An arginine projecting from a helix, with alanine and valine beside it and aspartates nearby, marked the binding site on this target, a peptidase from Pseudomonadota. The binder was a nanobody of 116 residues. Every structure and outcome described here was computed, and none was measured in an experiment.

Target sequence: MIKSFAHKGLQAFFERGTKAGIRPDHAAKLGRLLARLDVATCDRDMNVPGWGLHPLTGDLKDHWAVSVNGNWRMTFTFEGTDAVLVDYMDYH

Starting nanobody: QLQLVESGGGLVQAGGSMRLSCAASGTDSIFVAGWHRQAPGKQRELVAKILDDLTKYDDSVKGRFTISRDNTKNTVYLQMNSLKVEDTAVYYCAALGLSFVGKRYWGQGTQVTVSS

Modelled complex:
């Protein structure tokens, strides 16, 4: 289950469906990523073909990333069976 | 758009079983489905969710309740076994549609009463 977000616009999209804080052309993909993450109990549950699940390093050690579109990623980590610190960013 | 209609609730003795059904209709298809319940004087709480091969259950119902779906009938089920008095609540079907991700649809609820 998703318990926290690092990105306010993504949180608003997840909780209320408002798109103001995300790119509108990402809404369909973000919705699918978030819906599966909310049911997931571990990072491996996000290992879906085409999503490019991979671990992050450095300051984001133990975080994972999946592809949204282009250079954009959704990132997260797990505390137990809960997803936390869910974020959404452009990999520049 | 989705409309959700629950059925199968009623009165059951403790230790008994009951199956709830949630039929979805409208211009959208179910992407994620779940069951929630609300006991008198309590907040609505998640019971179970299903998406494809993934299921998640509240700890209080693990091993007793099973969520499933029939994609050909656009219907979601909750099989409730070994029922306890504390399972007494109004049970609500909830769903996210494929076309409107981020919007959750709710049924009107079905009463489940477990007598000792």
């Amino acid at each position: 289950m998703i318990k926290s977000f690092a990105h306010k616009g993504l949180q608003a999209f997840f909780e209320r469906g408002t798109k103001a804080g995300i790119r509108p052309d990402h809404a369909a993909k973000l919705g699918r990523l978030l819906a599966r993450l909310d049911v997931a109990t571990c990072d491996r549950d996000m290992n879906v073909p085409g999503w490019g699940l991979h671990p992050l390093t450095g300051d984001l050690k133990d975080h994972w990333a999946v592809s949204v579109n282009g250079n954009w990623r959704m990132t997260f980590t797990f505390e137990g069976t809960d997803a936390v610190l869910v974020d959404y960013m452009d990999y520049h | 758009q989705l409309q959700l209609v629950e059925s199968g609730g009623g009165l059951v003795q403790a230790g008994g079983s009951m199956r709830l059904s949630c039929a979805a209709s409208g211009t959208d298809s179910i992407f994620v489905a779940g069951w929630h319940r609300q006991a008198p004087g309590k907040q609505r709480e998640l019971v179970a969710k299903i998406l494809d091969d993934l299921t998640k259950y509240d700890d209080s119902v693990k091993g007793r309740f099973t969520i499933s779906r029939d994609n050909t009938k656009n219907t979601v089920y909750l099989q409730m076994n070994s029922l306890k008095v504390e399972d007494t609540a109004v049970y609500y079907c909830a769903a996210l549609g494929l076309s409107f991700v981020g919007k959750r649809y709710w049924g009107q609820g079905t009463q489940v009463t477990v007598s000792s």

Numbering runs sequentially along each chain and follows no antibody scheme. In the starting model that arginine, target Arg36, formed a salt bridge with Asp53 of the binder's CDR2 and lay against Leu51 and Leu54 of the same loop. Binder Lys49 paired with target Asp38, and binder Lys56 rested on target Met1. Phe31 of CDR1 covered target Arg32 and Ala35, while Val101 of CDR3 met target Gly31.

Each step mutated the best binder so far, the parent, and was compared with it.

## Step 1: Asp52Glu

Asp52Glu was expected to leave the complex about as strong as before. The aspartate in CDR2 had only grazed target Arg36, whereas the longer glutamate made a salt bridge. Binder Asp53 already paired with that arginine in the parent, so a second acid may have had little to add. The mutation was not kept.

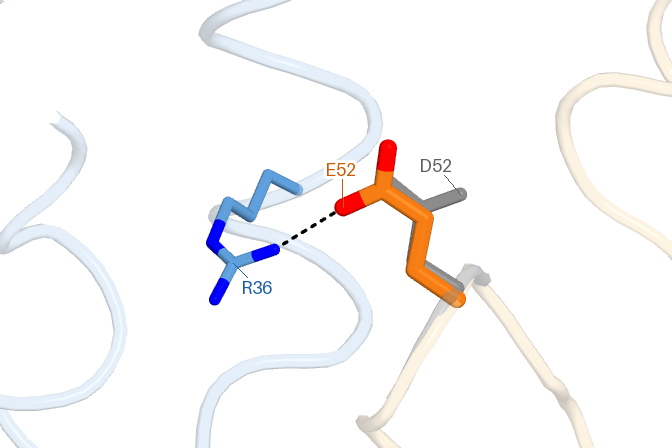
Asp52Glu beside target Arg36, with the old side chain in gray, the new one in orange and target residues in blue. Dashes in these pictures mark polar contacts in a single prediction; only those that persist from model to model count as bonds in the text.

## Step 2: Phe31Leu/Lys49Arg

Carrying Phe31Leu/Lys49Arg, the binder roughly matched the parent in predicted binding. Leucine only skimmed the helix that phenylalanine had covered. Arginine preserved the salt bridge to target Asp38 but gave up the contact with target Val39. The thinner packing carried no evident net cost, and the parent stayed.

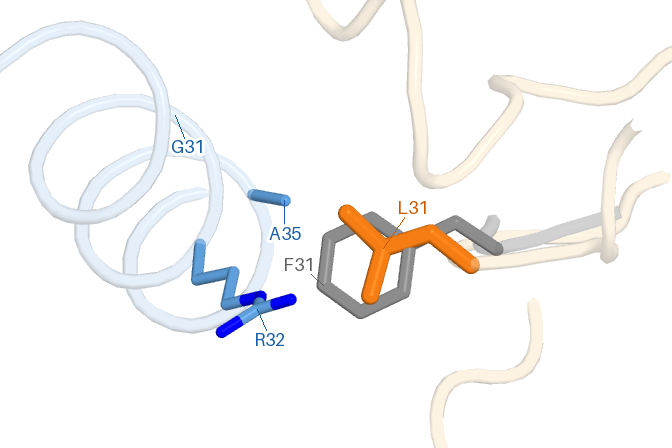
Phe31Leu with target Gly31, Arg32 and Ala35.

## Step 3: Leu51Ile/Asp53Gly

Incorporating Leu51Ile/Asp53Gly reduced predicted affinity. No reliable pose emerged, so the new contacts were unknown. Glycine could not have retained the salt bridge to target Arg36, and the β-branched isoleucine may have fitted less well over target Ala35 and Arg36.

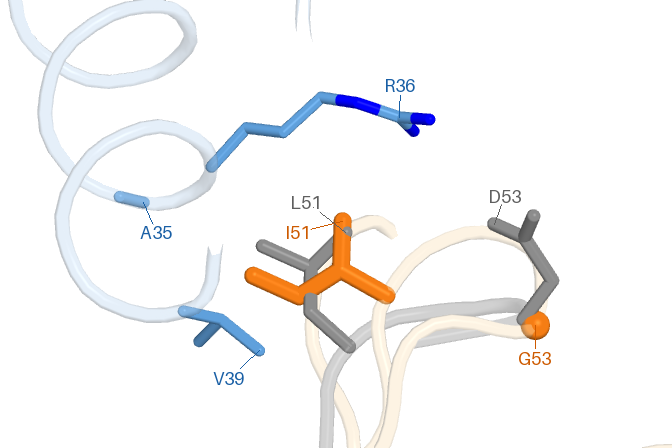
Leu51Ile/Asp53Gly with target Ala35, Arg36 and Val39.

## Step 4: Lys56Asn

Lys56Asn was expected to strengthen the complex, and it was carried forward. Where lysine had leaned on target Met1, asparagine packed against target Val39 and hydrogen-bonded to its backbone. The short amide probably suited the distance to that main chain. Elsewhere, binder Leu51 gained contact with target Val39, and framework Leu46 picked up target Met1.

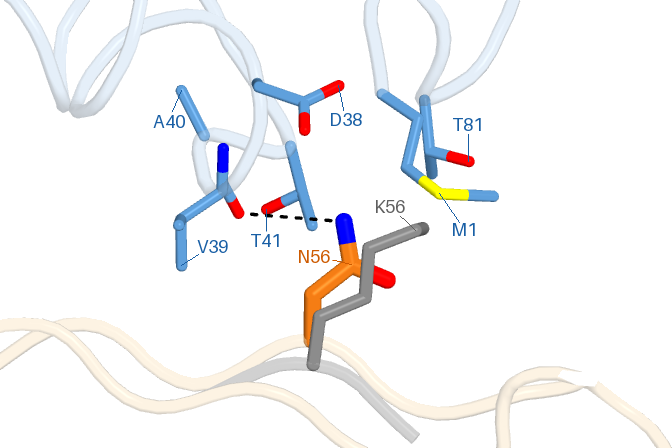
Lys56Asn among target Met1, Asp38, Val39, Ala40 and Thr41.

## Step 5: Lys49Ala/Leu54Ile

With Lys49Ala/Leu54Ile, the modelled interaction was far weaker than the parent's. Alanine still touched target Val39 but could not pair with Asp38. Isoleucine held target Arg36 and reached Val48, while losing Val39, Ala40 and Asp45. The whole binder shifted, and its Asn56 no longer packed against the target's Val39. Either mutation could have prompted the move.

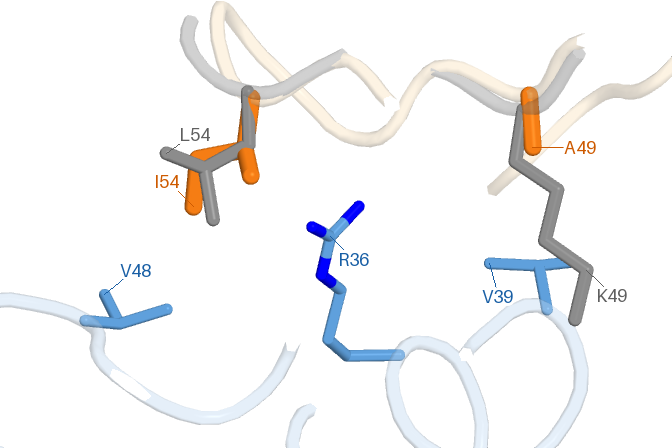
Lys49Ala/Leu54Ile with target Arg36, Val39 and Val48, the old binder superimposed on the new pose.

## Step 6: Asp53Glu/Gly102Ile

Asp53Glu/Gly102Ile boosted predicted affinity and gave the new parent. Glutamate maintained the salt bridge to target Arg36. In CDR3, where glycine had made no lasting contact, isoleucine settled on target Phe13 and Gly17, although binder Leu54 slipped off target Val39. The added hydrophobic contact was a plausible source of the gain, but the longer acid may also have contributed.

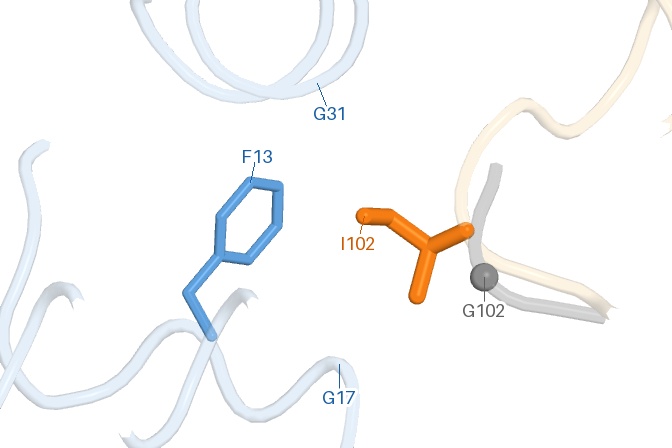
Gly102Ile with target Phe13, Gly17 and Gly31.

## Step 7: Leu51Gly/Glu53Arg

Leu51Gly/Glu53Arg was expected to weaken the complex greatly. The binder could not be placed with confidence, leaving only the old contacts to reason from. Glycine removed a side chain that had lain on target Arg36 and Val39, and arginine put a like charge where the acidic partner of Arg36 had been.

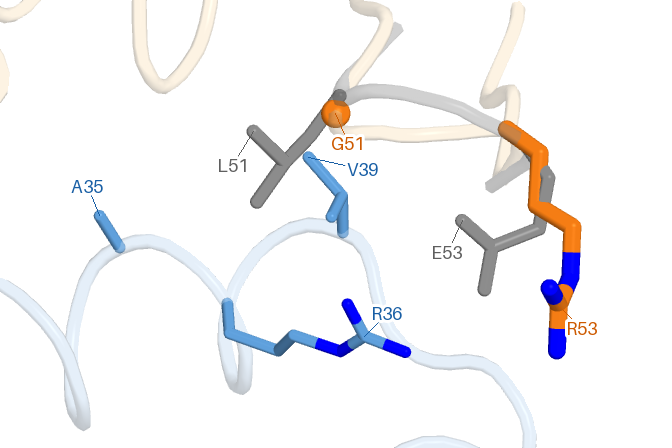
Leu51Gly/Glu53Arg with target Ala35, Arg36 and Val39.

## Step 8: Val32Ala/Leu98Val

Carrying Val32Ala/Leu98Val, the binder formed a stronger predicted interaction and became the parent. Binder Val32 had brushed target Ala35 and Val39, and binder Leu98 had made a backbone hydrogen bond to target Arg32. Neither replacement touched the target consistently, though binder Leu51 gained packing on target Ala35. Smaller side chains may have let the loops settle, but the contacts did not really explain the gain.

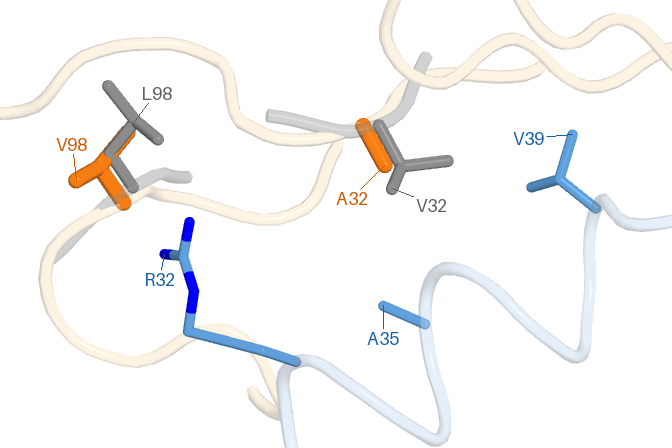
Val32Ala/Leu98Val with target Arg32, Ala35 and Val39.

## Step 9: Leu51Phe/Ile102Gly

Incorporating Leu51Phe/Ile102Gly sharply reduced predicted affinity. Phenylalanine met the same target residues as leucine: Ala35, Arg36 and Val39. Glycine surrendered the packing on target Phe13, Phe14 and Gly17, and binder Val101 lost target Arg32. A looser CDR3 probably mattered, though strain from the bulky ring could not be excluded.

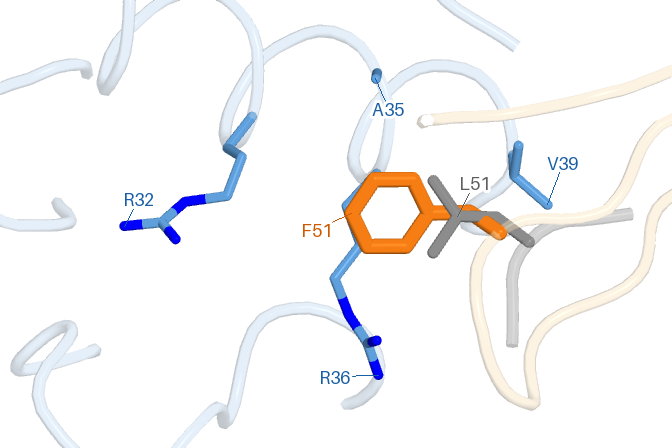
Leu51Phe with target Arg32, Ala35, Arg36 and Val39.

## Step 10: Glu53Gln/Thr55Leu

Glu53Gln/Thr55Leu was expected to weaken the complex. Glutamine, similar to glutamate in shape but uncharged, lost the salt bridge to target Arg36 and found no stable substitute. Leucine, like threonine before it, merely grazed target Val39 and Thr41. The missing charge seemed the likelier cause, although it was not tested alone.

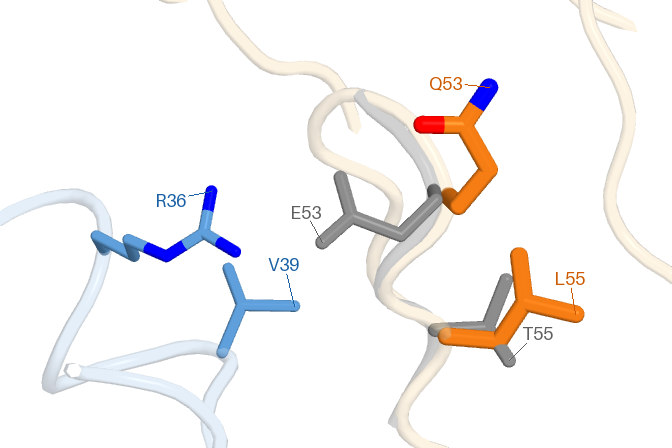
Glu53Gln/Thr55Leu with target Arg36 and Val39.

## Step 11: Phe31Pro/Val101Leu

With Phe31Pro/Val101Leu, the computed interaction was much weaker than the parent's. Proline abandoned the ring's contacts with target Arg32 and Ala35, while leucine reproduced those of valine on target Gly31 and Arg32. Proline also constrains the backbone and might have distorted CDR1, but the two mutations' effects could not be separated.

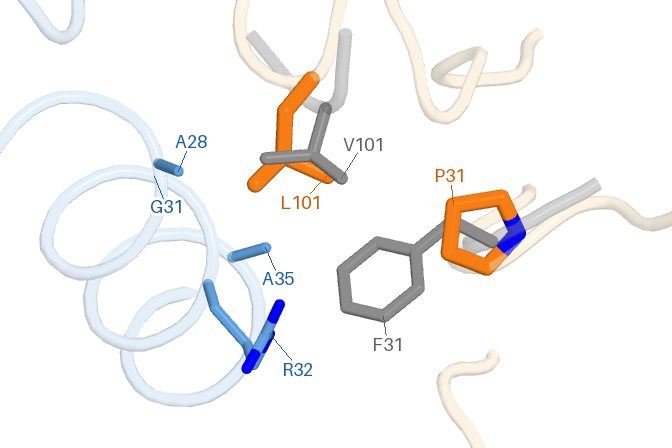
Phe31Pro/Val101Leu with target Ala28, Gly31, Arg32 and Ala35.

## Step 12: Phe31His/Asn56Asp

Phe31His/Asn56Asp lowered predicted affinity. The smaller, more polar histidine made only glancing contact with target Arg32 and Ala35. Aspartate exchanged the hydrogen bond to the backbone of target Val39 for one to that of Met1, and lay against target Thr41. A carboxylate cannot donate a hydrogen bond as an amide can, which may explain the change of partner.

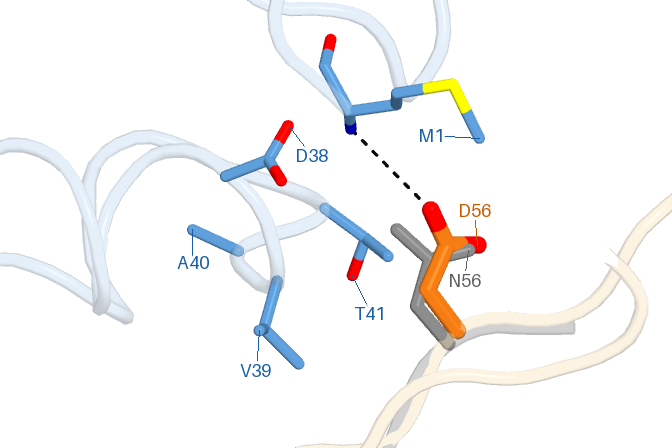
Asn56Asp among target Met1, Asp38, Val39, Ala40 and Thr41.

## Step 13: Glu53Tyr/Asn56Gln

Glu53Tyr/Asn56Gln was expected to weaken the complex severely. Tyrosine replaced the salt bridge with faint contacts to target Arg36 and Asp45. Glutamine, one methylene longer than asparagine, touched target Met1 and Val39 but moved its hydrogen bond to the backbone of target Ala40. That bond apparently could not make up for the two polar interactions lost.

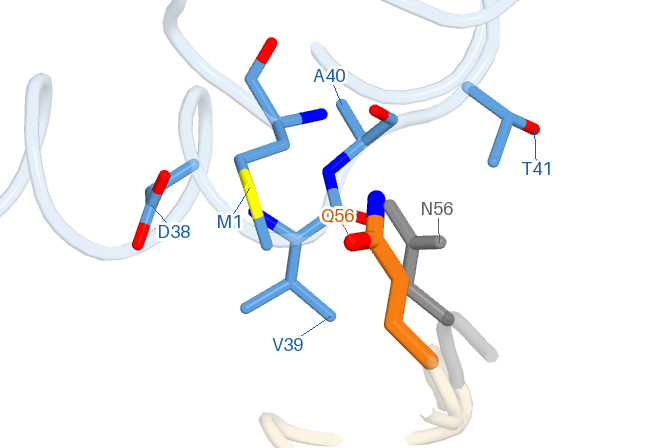
Asn56Gln among target Met1, Asp38, Val39, Ala40 and Thr41.

## Step 14: Phe31Trp/Leu51Phe

Carrying Phe31Trp/Leu51Phe, the binder formed a far weaker modelled interaction. Tryptophan sat on target Gly31 and Arg32, leaving Ala35, while phenylalanine kept leucine's partners. Binder Leu96 and Phe100 found new contacts, but binder Leu46 and Val101 lost their packing. Two enlarged side chains against one helix may have crowded the interface.

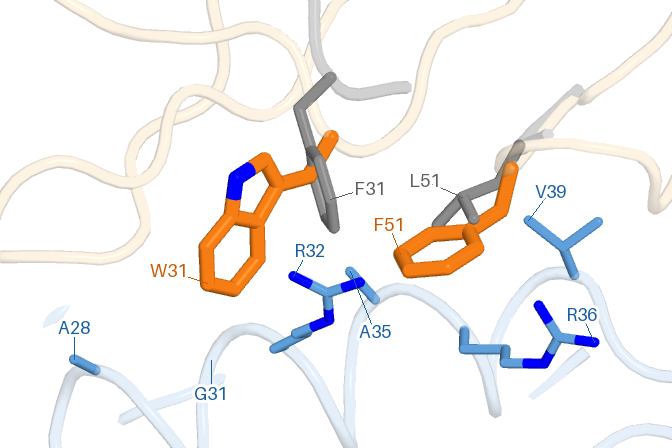
Phe31Trp/Leu51Phe with target Gly31, Arg32, Ala35, Arg36 and Val39.

## Step 15: Leu51Met/Asn56Leu

Incorporating Leu51Met/Asn56Leu reduced predicted affinity. Methionine retained target Ala35 and Arg36 but not Val39. The new leucine lay on target Met1 and Val39, yet had no polar group to preserve the hydrogen bond. An added contact between binder Phe100 and target Lys19 seemingly did not compensate.

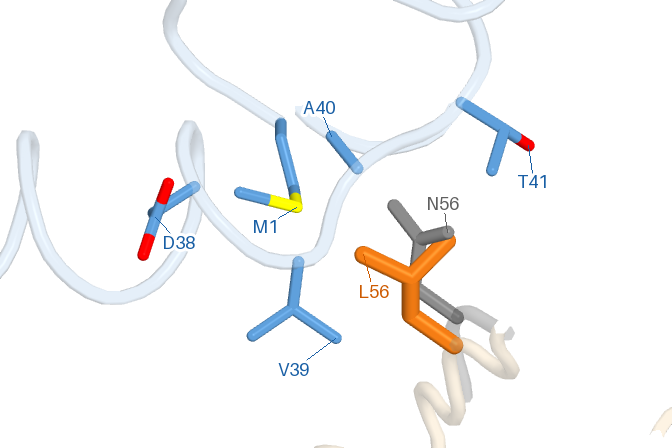
Asn56Leu among target Met1, Asp38, Val39, Ala40 and Thr41.

## Step 16: Phe31Tyr/Leu54Lys

Phe31Tyr/Leu54Lys was expected to make the complex much weaker. Tyrosine hydrogen-bonded to the backbone of target Arg32 but left Ala35. Lysine formed a salt bridge with target Asp45 but released Arg36 and Ala40. Despite some new packing elsewhere, binder Asn56 lost its hold on target Val39. The new polar pairs probably repaid too little of what they displaced, since such groups must also shed water.

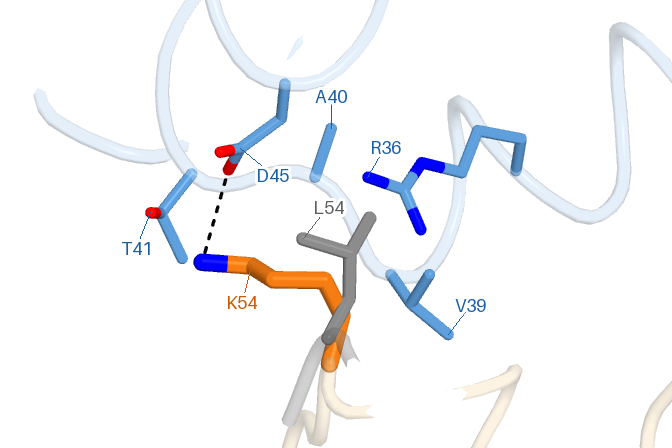
Leu54Lys with target Arg36, Val39, Ala40, Thr41 and Asp45.

## Step 17: Glu53Asp/Ile102Gly

With Glu53Asp/Ile102Gly, the predicted interaction was weaker than the parent's. This pair reversed step 6. Aspartate still bridged to target Arg36, whereas glycine lost target Phe13 and Phe14 and scarcely reached Gly17. Binder Val101 again came off target Arg32. With the salt bridge intact, lost CDR3 packing was the more natural explanation.

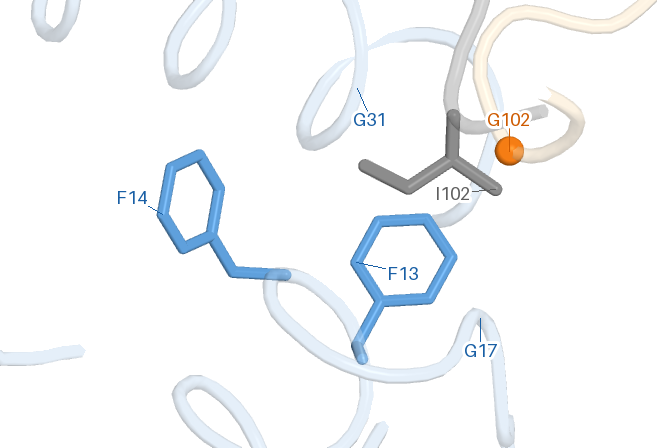
Ile102Gly with target Phe13, Phe14, Gly17 and Gly31.

## The resulting design

The best design was the one from step 8, carrying Val32Ala/Asp53Glu/Lys56Asn/Leu98Val/Gly102Ile. Its predicted binding was far better than that of the start, and its interface was modelled with confidence.

Final nanobody: QLQLVESGGGLVQAGGSMRLSCAASGTDSIFAAGWHRQAPGKQRELVAKILDELTNYDDSVKGRFTISRDNTKNTVYLQMNSLKVEDTAVYYCAALGVSFVIKRYWGQGTQVTVSS

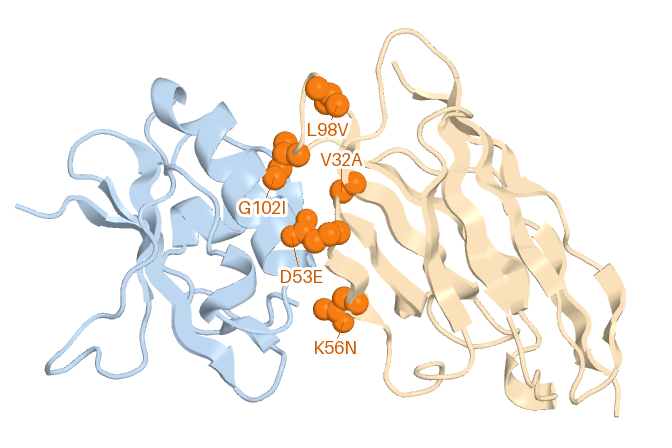
The whole final complex, with the target in pale blue, the binder in pale orange and the side chains that differ from the start as orange spheres.

## What this target wants

The predictions favored a CDR2 that combined charge pairing with aliphatic packing. That meant an acid at binder position 53 for target Arg36, a base at 49 for target Asp38, and leucines at 51 and 54 against target Arg36 and Val39. At binder position 56 they favored asparagine, bonded to the backbone of target Val39, the only gain traced to a single mutation.

Outside CDR2, they favored isoleucine at binder position 102 over target Phe13, Phe14 and Gly17, with valine at 101 against the helix and smaller side chains at 32 and 98. Phenylalanine at binder position 31 suited target Arg32 and Ala35, although leucine was tolerated alongside Lys49Arg.

The changes to avoid were all seen in pairs, so individual blame remained uncertain. Predicted binding fell in designs that lost the charge at binder position 49, the acid at 53, the asparagine at 56 or the side chain at 102. It also fell in those that replaced Leu51 or Leu54, or put proline or another aromatic ring at 31. On the whole, the models favored preserving this close packing over adding further salt bridges.